Changes to a minibinder against a Microvirga massiliensis response regulator

The target, a response regulator or one domain of it: MKPICSRSAFLVAEDDEMLCEMISLFLTKLKYEVIITARGEEALSILEYGEDIAGLYTDIHLGGRVDGWELGAAFHNRWPARPIVYASSRAQSLERVAPTGLFLQKPFALARLTAALMALQADLHLESA

The starting binder, 63 residues long: MSKEFLKRLDTLFLEIWRAYTDSKEAMEREGASPEARRAVFEYLRGRFRAGVAALDEIERASQ

Structure prediction before any mutation:
């Protein structure tokens, strides 16, 4: 059974088409299935009814009424130990960043995203030991 | 994925992202047509994907 590791999906909530392309390719190289949406309401529906979302990347400002802070809170409520990356081109107050979250101001290097994902995975291993 | 692969990928990622962001700002100022915006997107998408394919080849050759 060759694709058993492909059942974990990463949700990418971003309305910038180029960034979606590049981040999705990167996450695919990390063996995630990638679900892309540009609208906050659609992303929230996926979080409520989706099977297994391994992590969330969200822009703070999305098309629609639901923003990335709301998405992060909903994701954290359902999967408290899973990683969240919040991104914005503007500086933001970090008060709403979830305990498993990291804020990245655009532009950011993929190395920062990688480090965040690896650090959270390492924390999960230590906690489960 | 090697550390060298990730470093080169970061260089490519940031270059493409900067080029796209600069192009978007210019196109917004000038009122570029949907066709022109699509062409810029497809060009930069193609550059990114070709660059990643080249990096994959280098990584494989380093094994």

The site centers on the target's hydrophobic M18, L19, M22, L25, F26 and L110, with the K106 to A109 loop alongside and charges at D16, E17, E21 and K29. The binder covers it with two helices. All structures and outcomes here come from computer predictions of the interface, not from measurement.

The first mutant carries L9I and Y20F, both in helix 1, and is predicted to bind about as well as the starting design. I9 keeps target F26 but loses L110, F20 still meets target M18, and binder K24 loses its salt bridge to target D16. Neither change is kept.

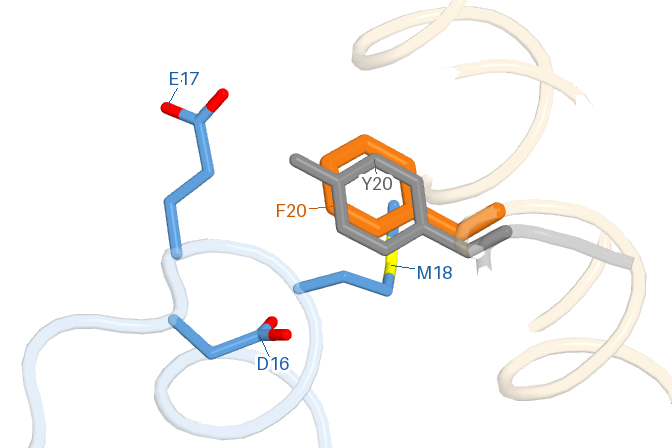
Y20F near target D16, E17 and M18, with the old side chain gray, the new one orange and target residues blue. The close-ups each come from a single predicted structure, whose polar contacts are dashed; the description keeps to bonds found in a majority of the models.

If D10S and D56N are made, the starting design remains the better predicted binder. D10 hydrogen-bonds to the backbone of target L110 and A111, which the shorter serine only grazes. In helix 2, N56 reduces a salt bridge with target K29 to a hydrogen bond. Either loss could be responsible.

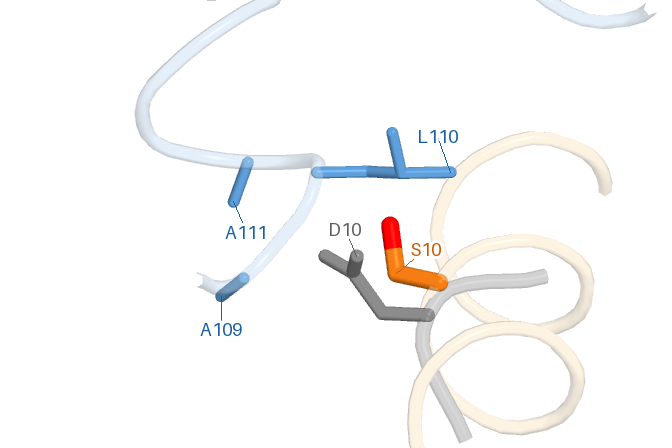
D10S beside target A109, L110 and A111.

The binder with L9F and T21M should bind more tightly than the starting design, by prediction. F9 sets a larger, aromatic surface against the same target F26 and L110, while M21 reaches target P107 where threonine had no stable contact. Either could supply the gain, and both are carried forward.

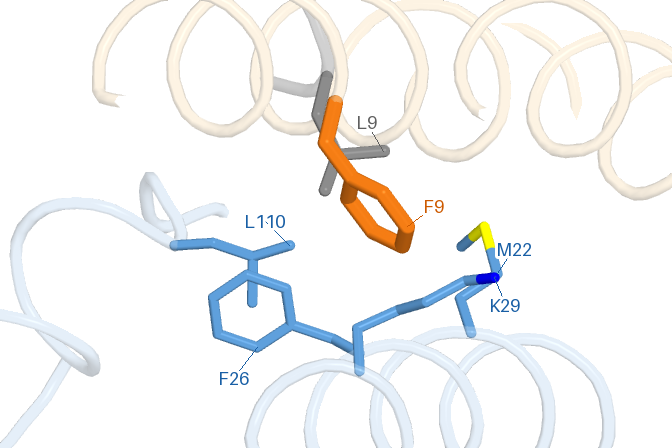
L9F among target M22, F26, K29 and L110.

Once F9I and L14M are made in this new best design, the modelled interaction is greatly weakened. I9 again misses target L110, and position 14 shifts from target A109 to P107. Isoleucine was tolerated in place of leucine, so losing the ring may matter, though L14M could share the blame.

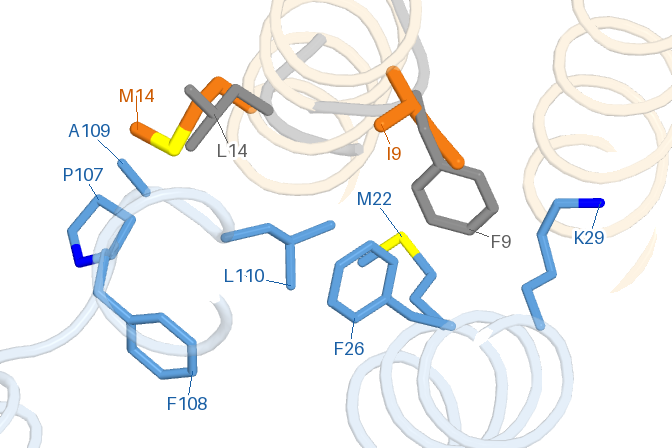
F9I and L14M with target F26, P107, A109 and L110.

A mutant carrying F9E and F48L falls far below the best design so far in predicted binding. E9 abandons target F26 and L110 for a salt bridge with K29, which binder M1 and F5 no longer touch. L48 retains target M22 and L25. The new charge pair seems a poor substitute for hydrophobic packing.

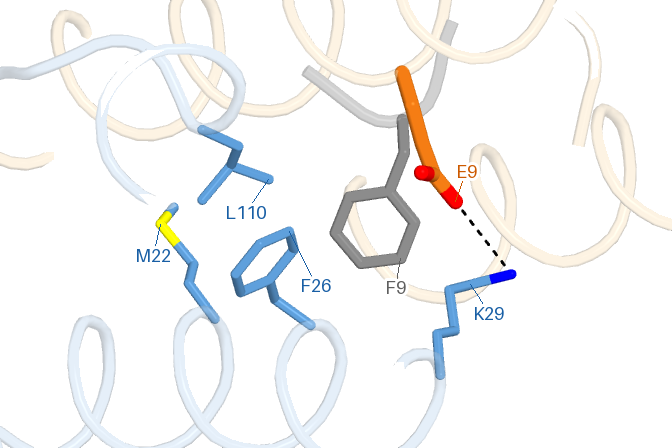
F9E near target F26, K29 and L110.

If L6Y and R45Y go in, predicted binding roughly matches the best design so far. Y6 keeps target F26 and trades T114 for L30, while Y45 adds target M18 to E21. Binder M1's contacts and R49's salt bridge to target E21 disappear, perhaps cancelling any gain, and neither change is kept.

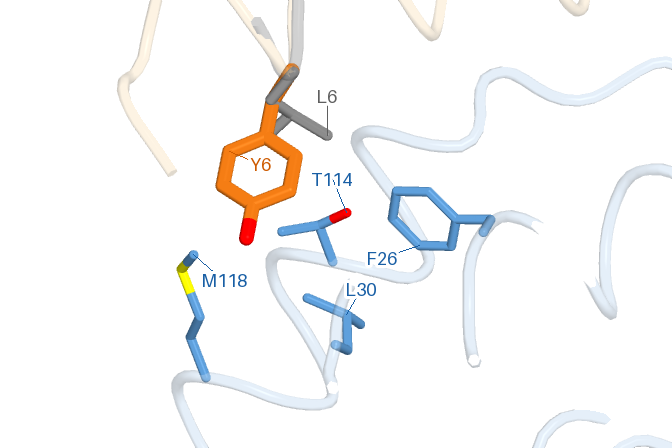
L6Y with target F26, L30 and T114.

With F9G and F13Q, the binder is expected to hold far less tightly than the best design so far. Glycine has no side chain to offer, and polar Q13 touches only target F26, whereas F13 lay against L19, M22, F108 and L110. Removing both rings probably hollows out the hydrophobic center of the interface.

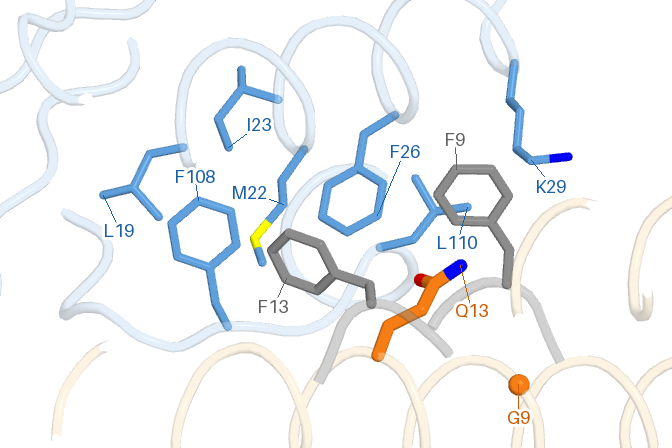
F9G and F13Q facing target L19, M22, F26, F108 and L110.

Once M1A and F5L are made, the computed interaction is much weaker. At the binder's N-terminus, M1 covers target K29 and L30, and F5 also lies against K29. Neither smaller replacement holds a contact, suggesting that packing along the lysine's hydrocarbon stem is worth having.

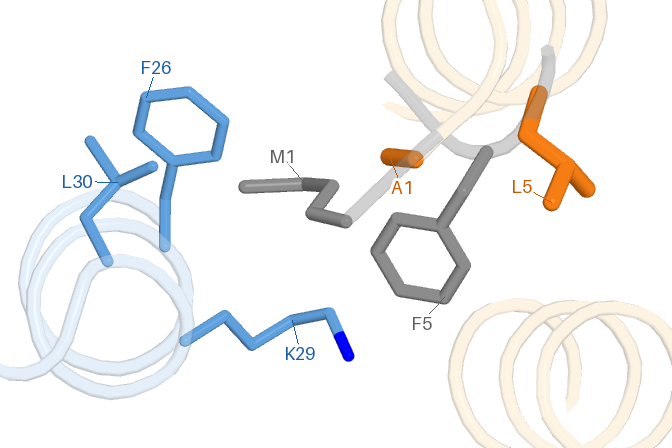
M1A and F5L beside target F26, K29 and L30.

The mutant with V52K and D56T is predicted to bind far worse than the best design so far. K52 still touches target L25, but T56 cannot form the salt bridge to target K29. Removing an acid and adding a positive charge near that lysine plausibly spoils the electrostatics.

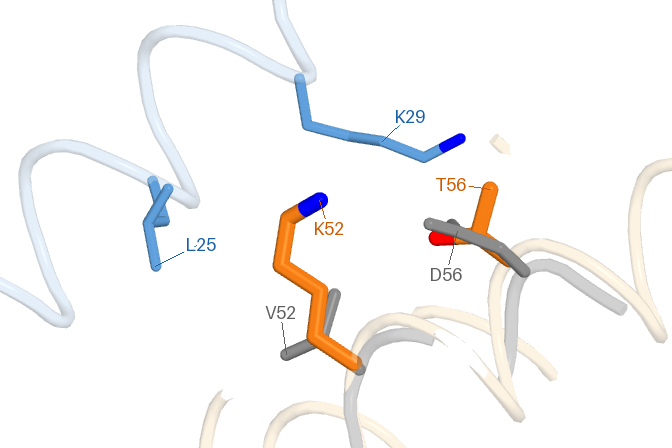
V52K and D56T near target L25 and K29, with the old binder laid onto the new pose.

If I16W and W17V are introduced, the best design so far stays far ahead in predicted binding. W17 spans target L19, M22, K106, P107 and F108, while valine reaches only P107. W16 adds target M18, but a tryptophan one position earlier apparently cannot replace that bridge between the target's helix and loop.

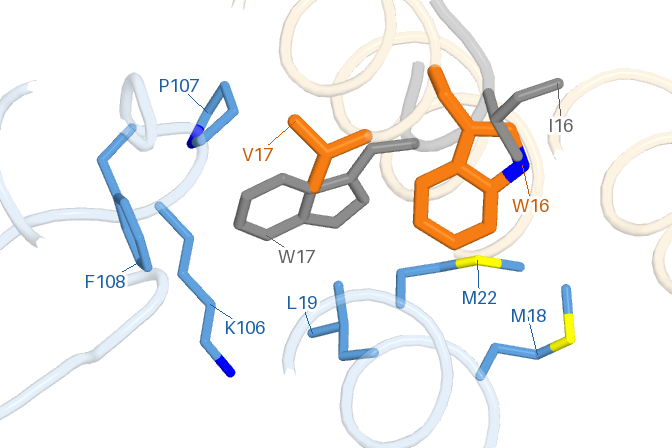
I16W and W17V with target M18, L19, M22 and K106 to F108.

With R45I and V52L, both in helix 2, binding is expected to be weaker than in the best design so far. I45 adds target M18 but offers no positive charge to E21, and position 52 moves from target L25 to K29. Since uncharged Y45 was tolerated, charge alone is an unlikely explanation.

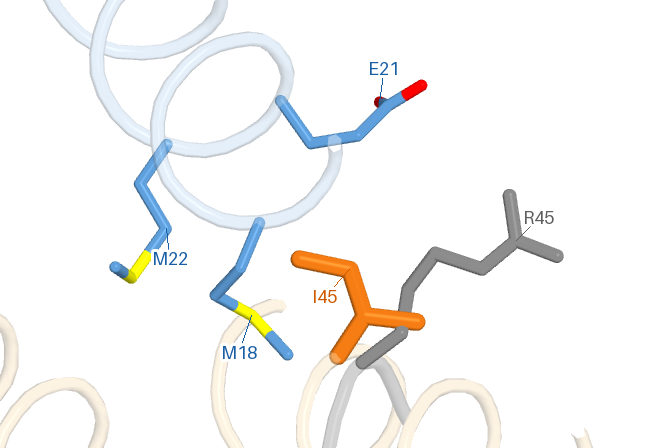
R45I beside target M18, E21 and M22.

Once L6Y and D10Y are made, the predicted interaction suffers badly. Y10 rests against target L110 and A111 without aspartate's backbone hydrogen bonds, and binder W17 loses target K106 and F108. Y6, here touching target F26, L30 and M118, was tolerated earlier, so suspicion falls mainly on D10Y.

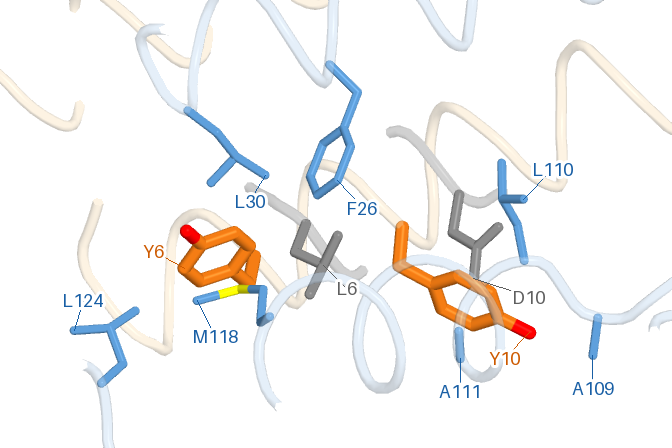
L6Y and D10Y with target F26, L30, L110, A111 and M118.

A mutant carrying F13Y and Y20H comes out about level with the best design so far in modelled binding. Y13 loses target L19 but hydrogen-bonds to the backbone of F108, and H20 keeps target M18 while bonding to D16. Both side chains remain aromatic, which may explain the tolerance. Neither is kept.

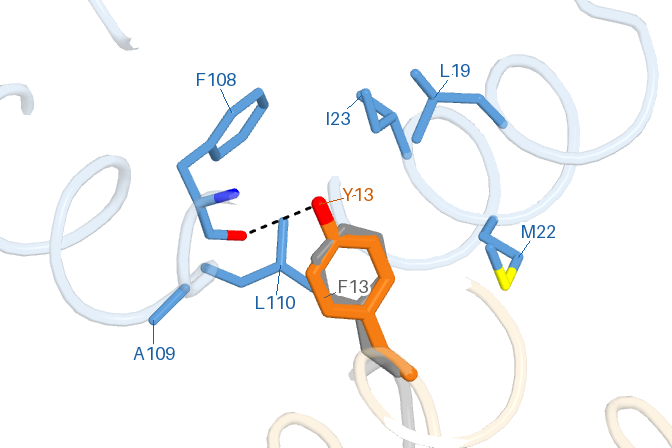
F13Y among target L19, M22, F108, A109 and L110.

If D10Y and Y20L are combined, the best design so far remains much the better predicted binder. The mutant docks differently, with Y10 against target F26, L30, T114 and M118, and position 20 moved from target M18 to M22. D10's hydrogen bonds may help hold helix 1 in register.

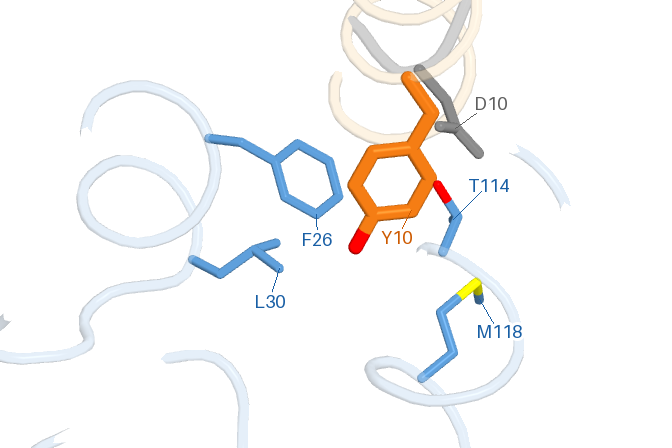
D10Y near target F26, L30, T114 and M118, with the old binder laid onto the new pose.

The binder with I16G and F48I is expected to bind far more weakly than the best design so far. G16 hardly reaches target M22, I48 loses target L25, and binder W17 also comes off M22. The cover over that methionine thins, and glycine may loosen the helix too.

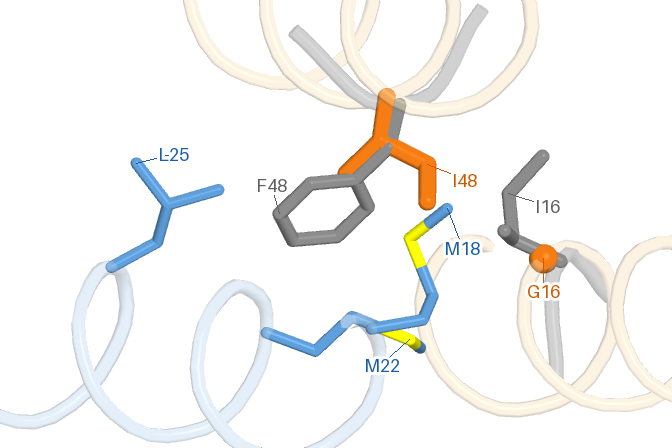
I16G and F48I facing target M18, M22 and L25.

Once R45I and F48T are made, computed binding drops sharply. I45 again touches target M18 and E21, while the small, polar T48 keeps target L25 but loses M22. Threonine seems too short to span both as phenylalanine does, though R45I may contribute.

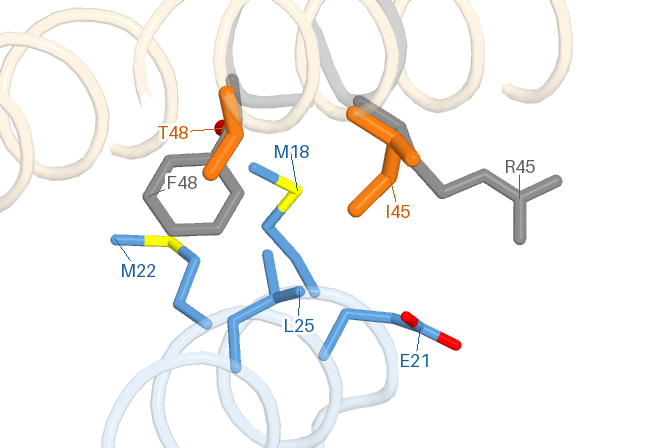
R45I and F48T with target M18, E21, M22 and L25.

The mutant carrying D10P and F48V trails the best design so far by a wide margin in predicted binding. P10 touches only target T114, forfeits the backbone hydrogen bonds and may distort helix 1. V48 keeps target M22 but gives up L25.

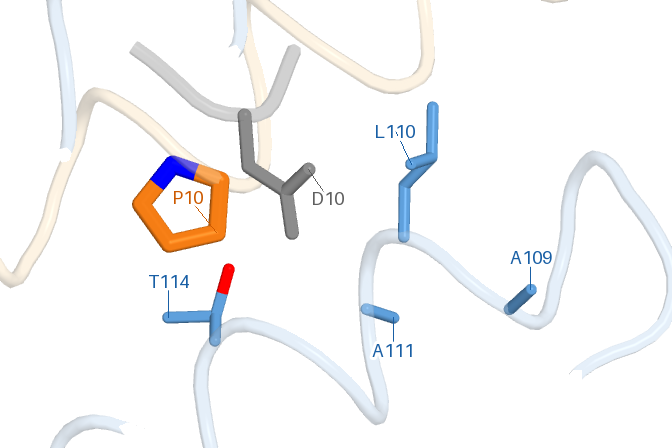
D10P beside target A109, L110, A111 and T114.

If Y20W and R49L are made, the mutant is predicted to outperform the best design so far. W20 keeps target M18 and adds a hydrogen bond to D16, while binder F9 gains target K29 and F13 gains target I23. L49 loses the salt bridge to target E21 and only brushes L25, so tryptophan is the likelier contributor, although it is not tested alone. H20 also bonded to D16 with no net gain, so ring size may matter. Both changes are kept.

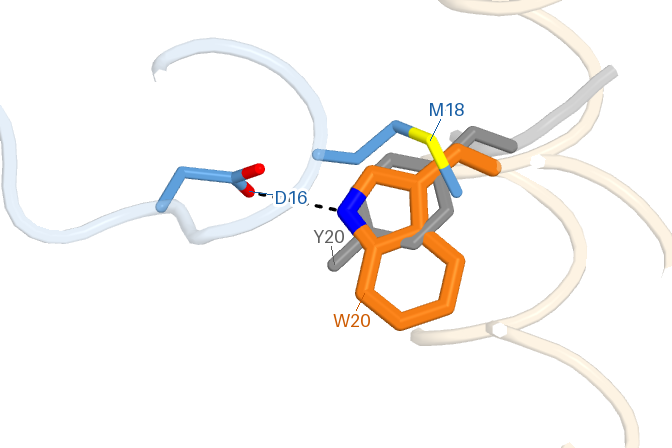
Y20W beside target D16 and M18.

The best design overall carries L9F, Y20W, T21M and R49L. Its interface is modelled with confidence, and it is predicted to bind far better than the start: MSKEFLKRFDTLFLEIWRAWMDSKEAMEREGASPEARRAVFEYLRGRFLAGVAALDEIERASQ

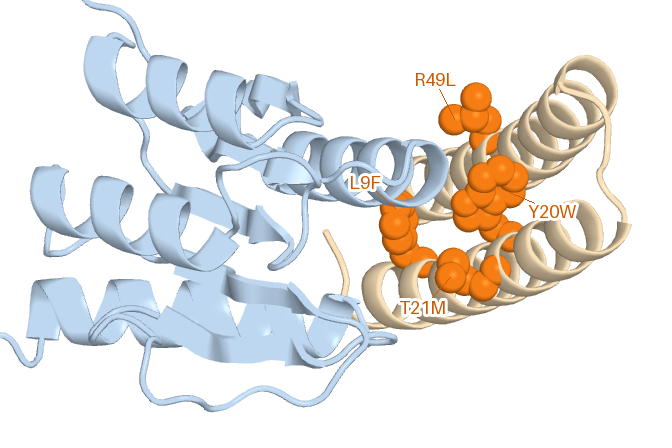
The final complex, with the target pale blue, the binder pale orange and side chains that differ from the start as orange spheres.

Against this target, the predictions favor large aromatic side chains over the hydrophobic patch: binder F9 on target F26 and L110, binder F13 and W17 between target M22 and the loop, and binder F48 across target M22 and L25. Tyrosine appears acceptable at 13. Around that center, they favor binder D10 bonding to the backbone of target L110 and A111, and a large hydrogen-bonding ring at 20 beside target D16 and M18. Target K29 seems best served by packing from binder M1 and F5 together with an acid at 56.

Binder positions 6 and 49 look more forgiving, although changes always come in pairs, so single-residue preferences are inferences. The predictions argue against shrinking the central aromatics or swapping them for nonaromatic polar residues, replacing D10, adding positive charge near target K29, and putting glycine or proline into the binding face of helix 1.